# Fitting an antibody to a Streptomyces copper ion binding protein

A helical glutamate, flanked by other acidic residues and a patch of valines and leucines, marks this site on a copper ion binding protein from Streptomyces. The binder is an antibody Fv. All structures and binding outcomes here are computational estimates, and none has been measured.

Target sequence: MSTQTITTYAVSGMSCGHCKATLTKVIGELDGVTGVEVDLRAGQVSVSSSTEPDDALIAEVVDEAGYEVTGRA

Starting design: VH: QVQLVQSGAEVKKPGESLKISCKGSGYTFTDYFIGWVRQKPGKGLEWVGIIDIKKSKTRYSPSFQGLVTFSADKSSSTAYLQWSSLQASDTAIYYCARGLGKKARHALAVWGQGTTVTVSS VL: QSVLTQPPSASGTPGQRVTISCSGGSSNTGLLFVNWYQQLPATAPKLLIYNADDRASGVSDRFSGSKSGTSASLAISGLQSVDEADYFCAALDFNLRGMLFGGGTKLTVL

This is the structural model for those sequences.
């Protein structure tokens, strides 16, 4: 049984299913990330991780993918 | 044809100010990021920073923070790179380049020809 | 600081396949969204590959990119004399909140 934390980010600009696939992949490649759930309707991305995520890193990854983190939900 | 045309070569002395230009044509200027890249003689590429033209938002490499300023004139489709006080170590070719698009915005797809800046006493 | 390592040189003969590596070292946060640029002598760089394996418009399918863990590679198949150039990887450096370039690889076609 792994010890996981879930951190949810508000993300603007997500409007399609390709957004979900893209964000899941790039965020999932980050060290310590074990899962990514994208909720397009809520405009949220939930990150499961073994350590507390680096908010600045998440924001930069999301920005390069074409979206914007507006805060923690 | 998408094109970035940069201003001509500059020969300056240490302590002088300088503003070089990068004019975009053949595309909607405000839809893309403009990046600036330095290449010292015989050396590799260094990222200076990037400007989001639409939002007028800038991001500088830590090595250049406080040393240069980016700006843009949307009406003339021109981006600018500016020094308030040049040093000999600023001698290099400076490229502007346009980002690829909405995604991969830091992928520099269209490049200007470069502006050679020489700073010597 | 530069955290992207490339071999300073590479070589091959016409028709061969050559690979050029790009490594983020022990701090691997700089290998996200890897781009590859070609710089022919006395010219501006040209984008070849973005997002590790997507080919830029107009770039020959002889060029391909890949990424595994903290390492990325540019492969050039069917090597030609016109491929003799400097090659740079670039990636996002999330600690510096910007892009980094690798030191470049000078490719010689023998």

Numbering is sequential along each chain. Binder residues are labelled VH or VL, and unlabelled residues belong to the target. The glutamate, E64, initially meets VH R105, VH H106, VL F33 and VL L92. Each design is compared with the working design, the best so far.

## VH R105H and VL F33W/R97K

What follows from exchanging two CDR3 arginines and enlarging a CDR-L1 ring?

Prediction: Binding is expected to weaken, and the new pose is uncertain. VH R105 forms a salt bridge with D63 in the working design, and VL R97 with E60. Disturbing these pairs, or VL F33's packing against V26, V61 and E64, could be responsible.

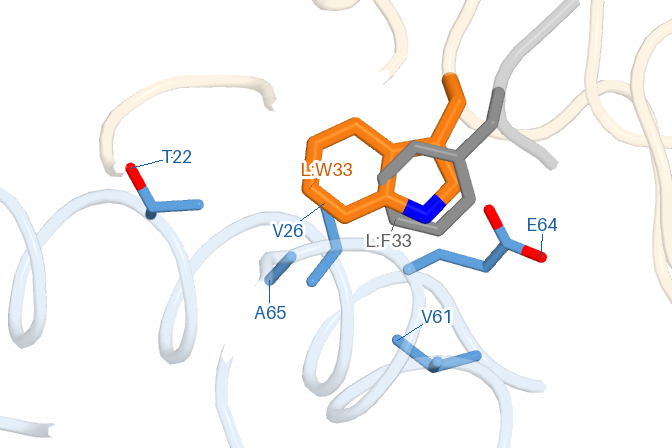
VL F33W near V26, V61 and E64, with the old side chain gray, the new one orange and target residues blue. Throughout, dashed lines are the polar contacts of just the one model drawn; the text goes by what most predictions agree on, which may be fewer bonds.

## VH R105E and VL F94G

How does a CDR-H3 charge reversal fare alongside a CDR-L3 glycine?

Prediction: The calculation disfavors the pair and finds no reliable pose. Glutamate probably repels D63, while glycine removes the ring that lies against L57, E60 and V61.

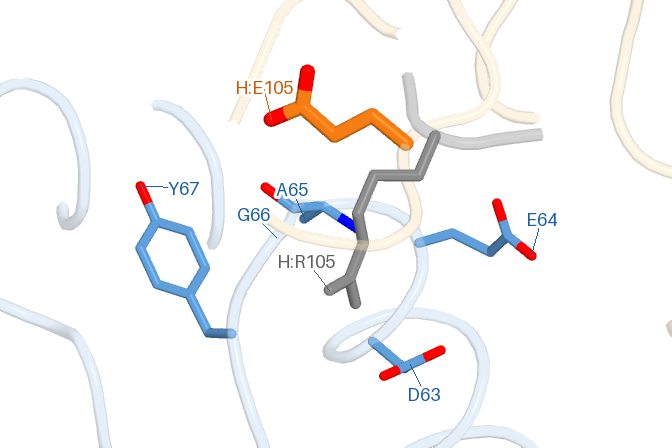
VH R105E beside D63 and E64.

## VH K103R/H106A and VL T29K/F94P

What happens when CDR-H3, CDR-L1 and CDR-L3 change together?

Prediction: This design is predicted to bind more tightly and becomes the working design. In a shifted pose, VH R103 pairs with D63 and rests against E68, whereas lysine only grazed the target. VL K29 gains hydrogen bonds to the G28 and V33 backbones.

VH A106 gives up histidine's side-chain hydrogen bond to E64 but keeps the backbone one, and VH A107 adds another. VL P94 retains packing only on L57. Long basic side chains plausibly suit this acidic surface, though no substitution is isolated.

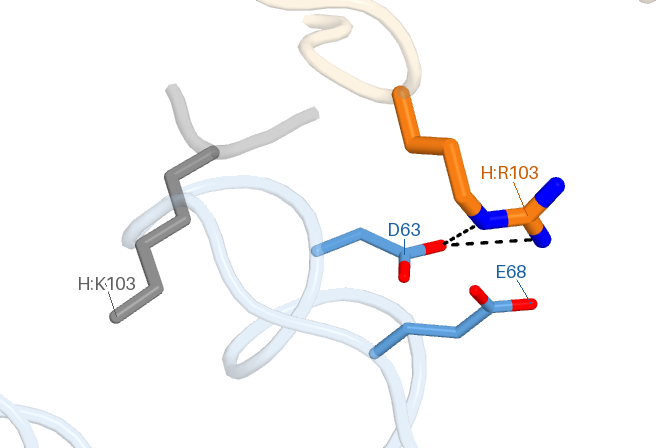
VH K103R with D63 and E68, the old binder laid onto the new pose.

## VH R105L/A107K and VL L31S/N51G

Does it matter where CDR-H3 carries its charge, if CDR-L1 and CDR-L2 are also trimmed?

Prediction: Modelled binding is much weaker, with no dependable pose. Leucine cannot replace VH R105's salt bridge to D63, and lysine may crowd the spot where the VH A107 backbone meets E64. Both original VL residues make only marginal contact.

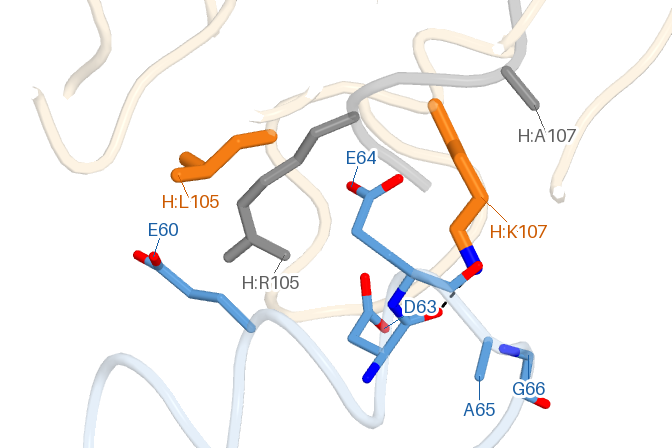
VH R105L/A107K near E60, D63 and E64.

## VL L32V/F33Y/R55H

What do two conservative CDR-L1 substitutions and a CDR-L2 histidine do?

Prediction: They are expected to enhance affinity and are carried forward. VL V32 lies against L30, where leucine met E29, perhaps a better nonpolar match. VL Y33 keeps the ring on V26 and E64, while VL position 55 has no stable contact before or after. The contacts do not clearly explain the gain.

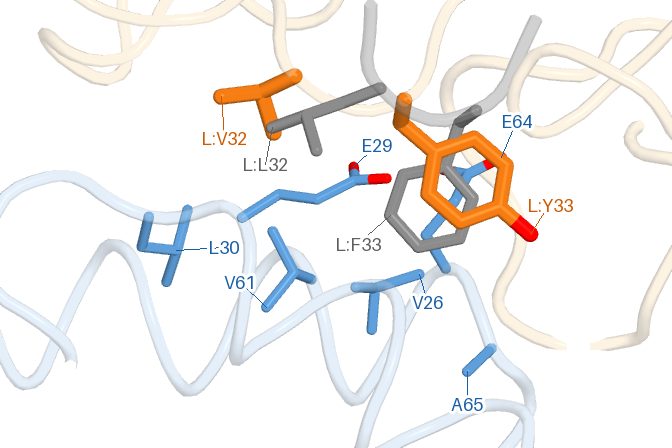
VL L32V/F33Y with V26, E29, L30 and E64.

## VH A104G/R105D and VL P94V/L96V

How do glycine and aspartate in CDR-H3 combine with valines in CDR-L3?

Prediction: The calculation strongly disfavors them and cannot place the binder reliably. Aspartate would put negative charge where VH R105 meets E60 and D63. Shortening VL L96 may also cost packing against A56, L57 and E60.

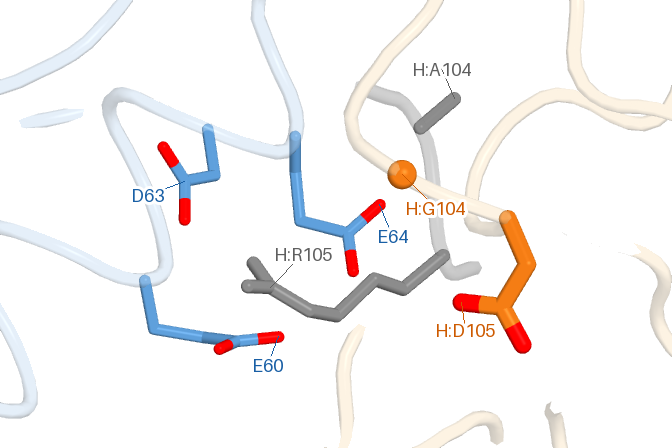
VH A104G/R105D near E60, D63 and E64.

## VH R103F/A104E/A107N

What if an aromatic ring, an acid and an amide enter CDR-H3?

Prediction: Computed binding is far weaker. The pose shifts, VH F103 loses arginine's contacts with D63 and E68, and the backbones at VH positions 105 and 107 release E64. Adding VH E104 beside an acidic helix may help displace the loop.

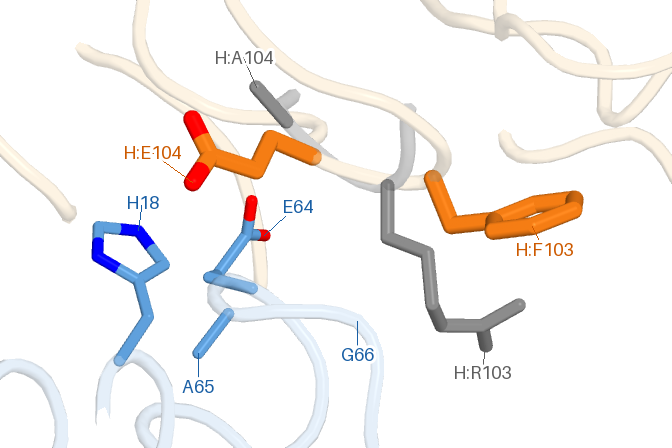
VH R103F/A104E with E64, A65 and G66, the old binder laid onto the new pose.

## VH R103Y/A104L/R105S and VL N51F

What comes of rewriting three consecutive CDR-H3 residues and one in CDR-L2?

Prediction: A large drop in affinity is expected, and the pose is unresolved. Both CDR-H3 arginines that pair with D63 disappear, probably costing electrostatic attraction. Phenylalanine may also disturb the fit of VL N51 against K25.

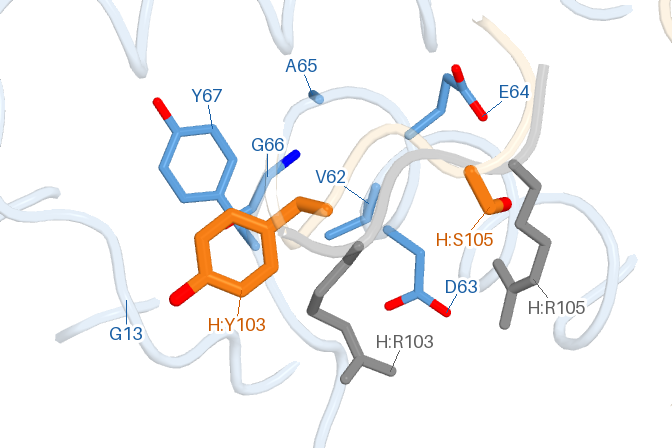
VH R103Y/R105S near D63 and E64, the variant laid onto the earlier design's pose.

## VH R103Q/A107I and VL Y33N

How does the site respond to glutamine and isoleucine in CDR-H3, with asparagine in CDR-L1?

Prediction: The design is predicted to bind much more weakly. Without a trustworthy pose, the reasons are tentative: glutamine lacks arginine's charge, branched isoleucine may obstruct the backbone's approach to E64, and asparagine cannot cover V26 as a ring does.

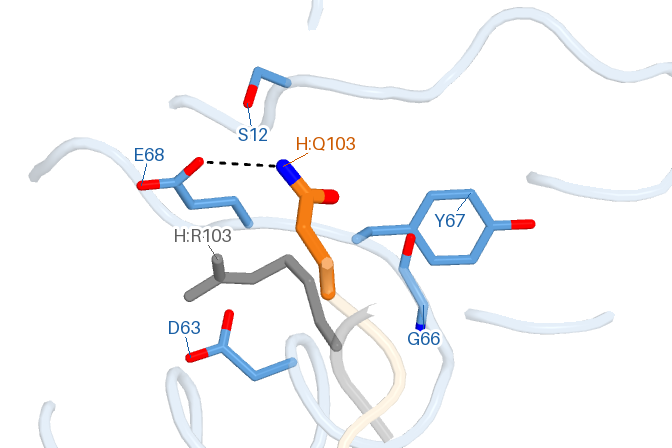
VH R103Q near D63 and E68.

## VH R105F and VL V32A/N51G

What is the effect of a CDR-H3 ring with smaller residues in CDR-L1 and CDR-L2?

Prediction: Predicted binding falls sharply, leaving the geometry in doubt. Phenylalanine offers bulk but no charge for D63. The smaller VL residues may also surrender packing against L30 and K25.

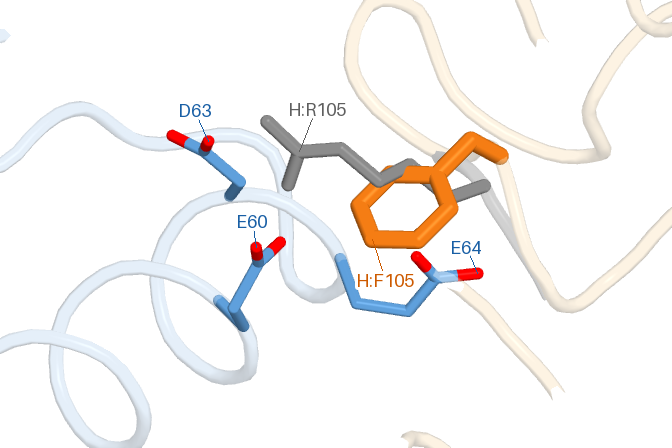
VH R105F beside E60, D63 and E64.

## VL D54E/M99R

What does a longer CDR-L2 acid do together with a CDR-L3 arginine?

Prediction: Modelled binding is much stronger, and both substitutions join the working design. VL R99 forms salt bridges with E60 and E64, where methionine had no lasting contact. VL E54 loses aspartate's bridge to K25, so the arginine is the likelier contributor, though it is not tested alone.

Meanwhile, VH R103 leaves D63 and E68, and the VH R103 and VH R105 backbones hydrogen-bond to those of A65 and E64. The gain comes despite VH D52 approaching the like-charged D63.

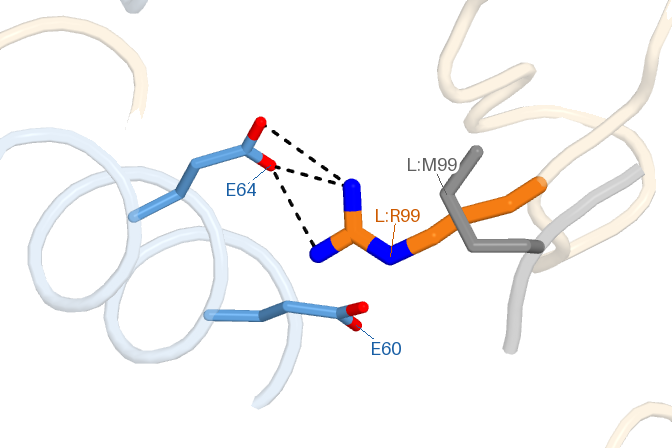
VL M99R with E60 and E64.

## VH R59N/A104H and VL K29Y/R99Y

How do tyrosines in CDR-L1 and CDR-L3 fare with changes in CDR-H2 and CDR-H3?

Prediction: They are expected to reduce affinity greatly. VH N59 loses the salt bridge to E60, and VL Y99 offers only a hydrogen bond to E60 in place of bridges to E60 and E64. New packing of VL Y29 against D31 apparently cannot make up for the lost charge pairing.

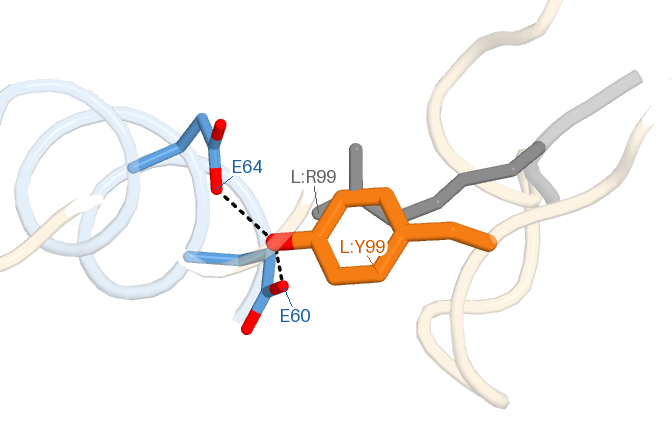
VL R99Y with E60 and E64.

## VH F33M/R105S and VL R97G

What if CDR-H1 takes a methionine and both CDR3 loops take small residues?

Prediction: This design is strongly disfavored by the calculation. VH S105 keeps the backbone hydrogen bond to E64 but loses D63, and VL G97 loses the salt bridge to target D54. VH F33 was only brushing D63. Backbone bonding thus seems insufficient without the arginine side chains.

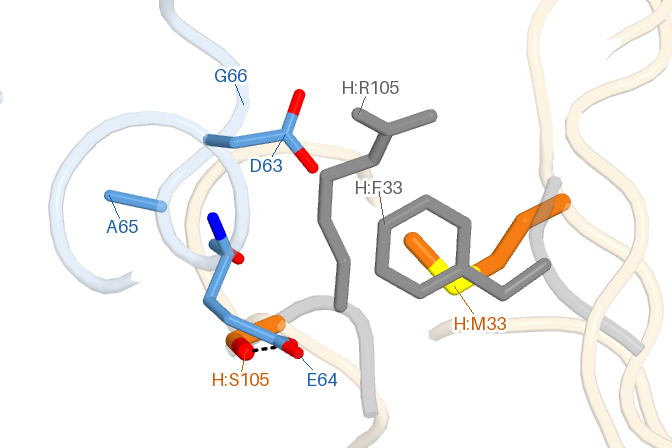
VH F33M/R105S near D63, E64 and G66.

## VH K102S/A104V and VL E54R

What results from removing a CDR-H3 charge, adding a nearby valine and reversing a CDR-L2 charge?

Prediction: Much weaker binding is predicted, with no settled pose. All three original residues only skim the target, so their contacts explain little. Repulsion between VL R54 and K25 is one possibility.

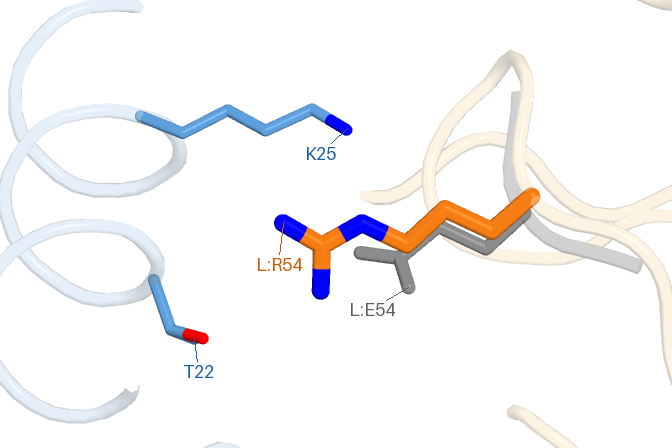
VL E54R near T22 and K25, the variant laid onto the earlier design's pose.

## VH K102R and VL N28K/G98V

How do basic substitutions in CDR-H3 and CDR-L1 combine with a CDR-L3 valine?

Prediction: The calculation favors the set, and all three are kept. CDR-L1 now hydrogen-bonds to D31 through VL S27 and the backbones of VL K28 and VL K29. VH R102 still only grazes A65, and VL V98 makes no stable contact. Better seating of CDR-L1 may outweigh the salt bridges lost at target E68 and D54.

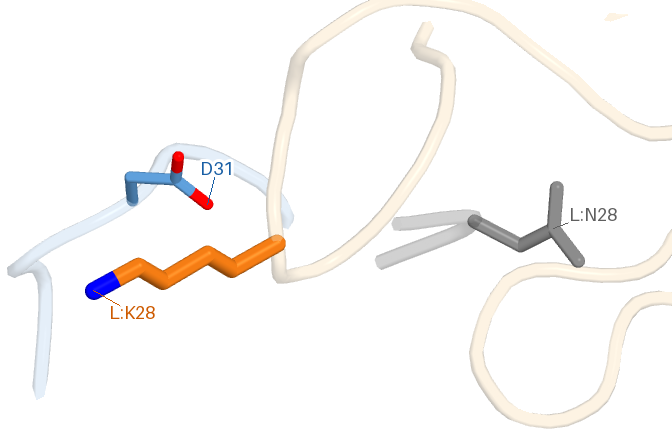
VL N28K with D31, the old binder laid onto the new pose.

## VH R59S and VL D53S/L92W

What happens with serines in both CDR2 loops and tryptophan in CDR-L3?

Prediction: Affinity is expected to fall. VL W92 gains packing against L57, E60 and V61, but the serines remove the salt bridges from VH R59 to E60 and from VL D53 to K25. The added bulk does not appear to compensate.

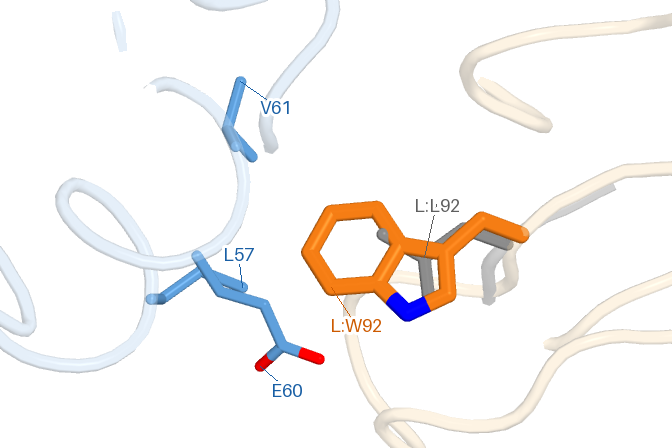
VL L92W with L57, E60 and V61.

## VL V32A/N95H

What do alanine in CDR-L1 and histidine in CDR-L3 change?

Prediction: The design is predicted to bind more weakly. VL V32 rests on V26 in the working design, and alanine loses that contact. VL H95 loses asparagine's hydrogen bond to D31, while VL R97 trades E60 for target D54. Any of these could contribute.

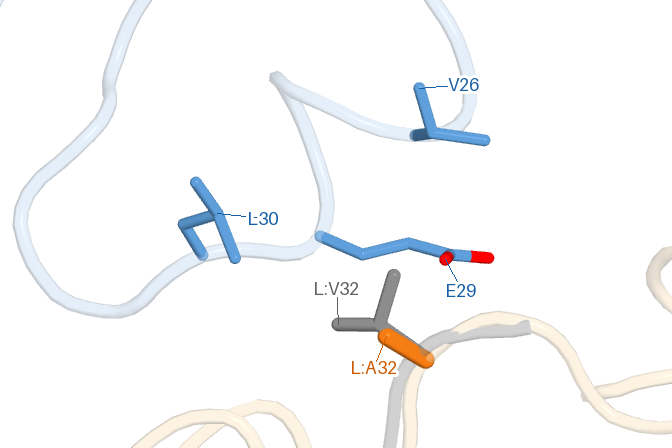
VL V32A near V26, E29 and L30.

## VL K28S/N95P/R99L

How does a CDR-L1 serine fare with proline and leucine in CDR-L3?

Prediction: Computed binding is far weaker. VL S28 keeps the backbone bond to D31 and adds a side-chain one, but VL P95 loses its predecessor's bond there. VL L99 gives up the E64 salt bridge, a plausible cause given the earlier result with tyrosine at that position.

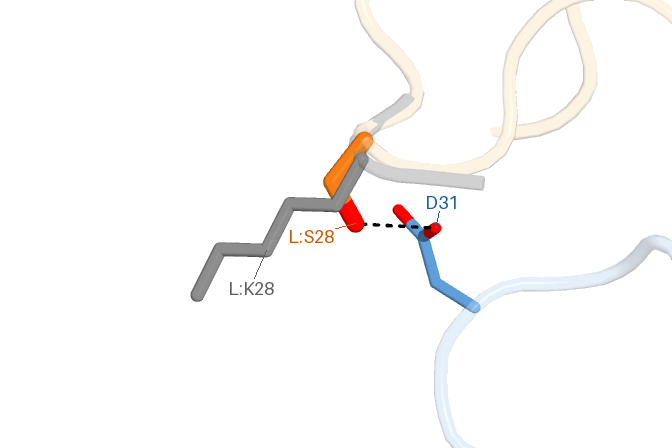
VL K28S with D31.

## The final design

The best design combines VH K102R/K103R/H106A with VL N28K/T29K/L32V/F33Y/D54E/R55H/F94P/G98V/M99R. It is predicted to bind much more tightly than the start, with a confidently modelled interface.

Final sequences: VH: QVQLVQSGAEVKKPGESLKISCKGSGYTFTDYFIGWVRQKPGKGLEWVGIIDIKKSKTRYSPSFQGLVTFSADKSSSTAYLQWSSLQASDTAIYYCARGLGRRARAALAVWGQGTTVTVSS VL: QSVLTQPPSASGTPGQRVTISCSGGSSKKGLVYVNWYQQLPATAPKLLIYNADEHASGVSDRFSGSKSGTSASLAISGLQSVDEADYFCAALDPNLRVRLFGGGTKLTVL

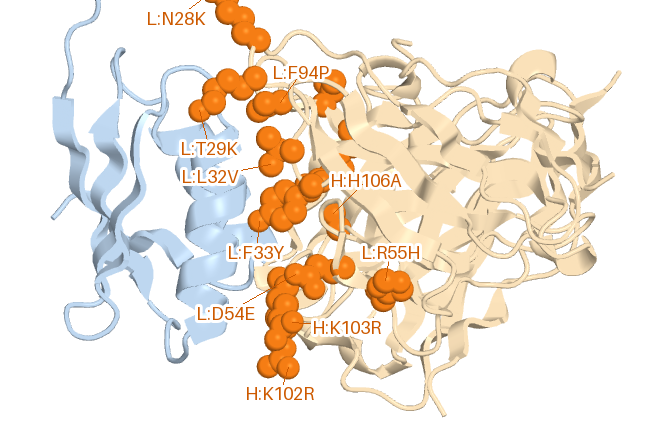
The final complex, with the target pale blue, the binder pale orange and side chains that differ from the start as orange spheres.

## What this target wants from a binder

The predictions favor long, positive side chains along the acidic helix: VH R105 and VH K55 at D63, VH R59 and VL R97 at E60, and VL R99 at E64. They also favor a CDR-H3 whose backbone bonds to E64 and A65, with arginine at VH 103 and alanines at VH 104, 106 and 107.

Around this core, the favored design places VL V32 and aromatic VL Y33 on V26, and VL P94 on L30 and L57. CDR-L1 and VL N95 supply hydrogen bonds to D31, framework VL K67 pairs with E29, and acidic VL D53 pairs with K25.

The calculation disfavors every design that replaces VH R105 or VL R99, adds an acid to CDR-H3, or trades salt bridges for bulk. Because substitutions always come in groups, these recurring patterns are firmer guides than any single attribution.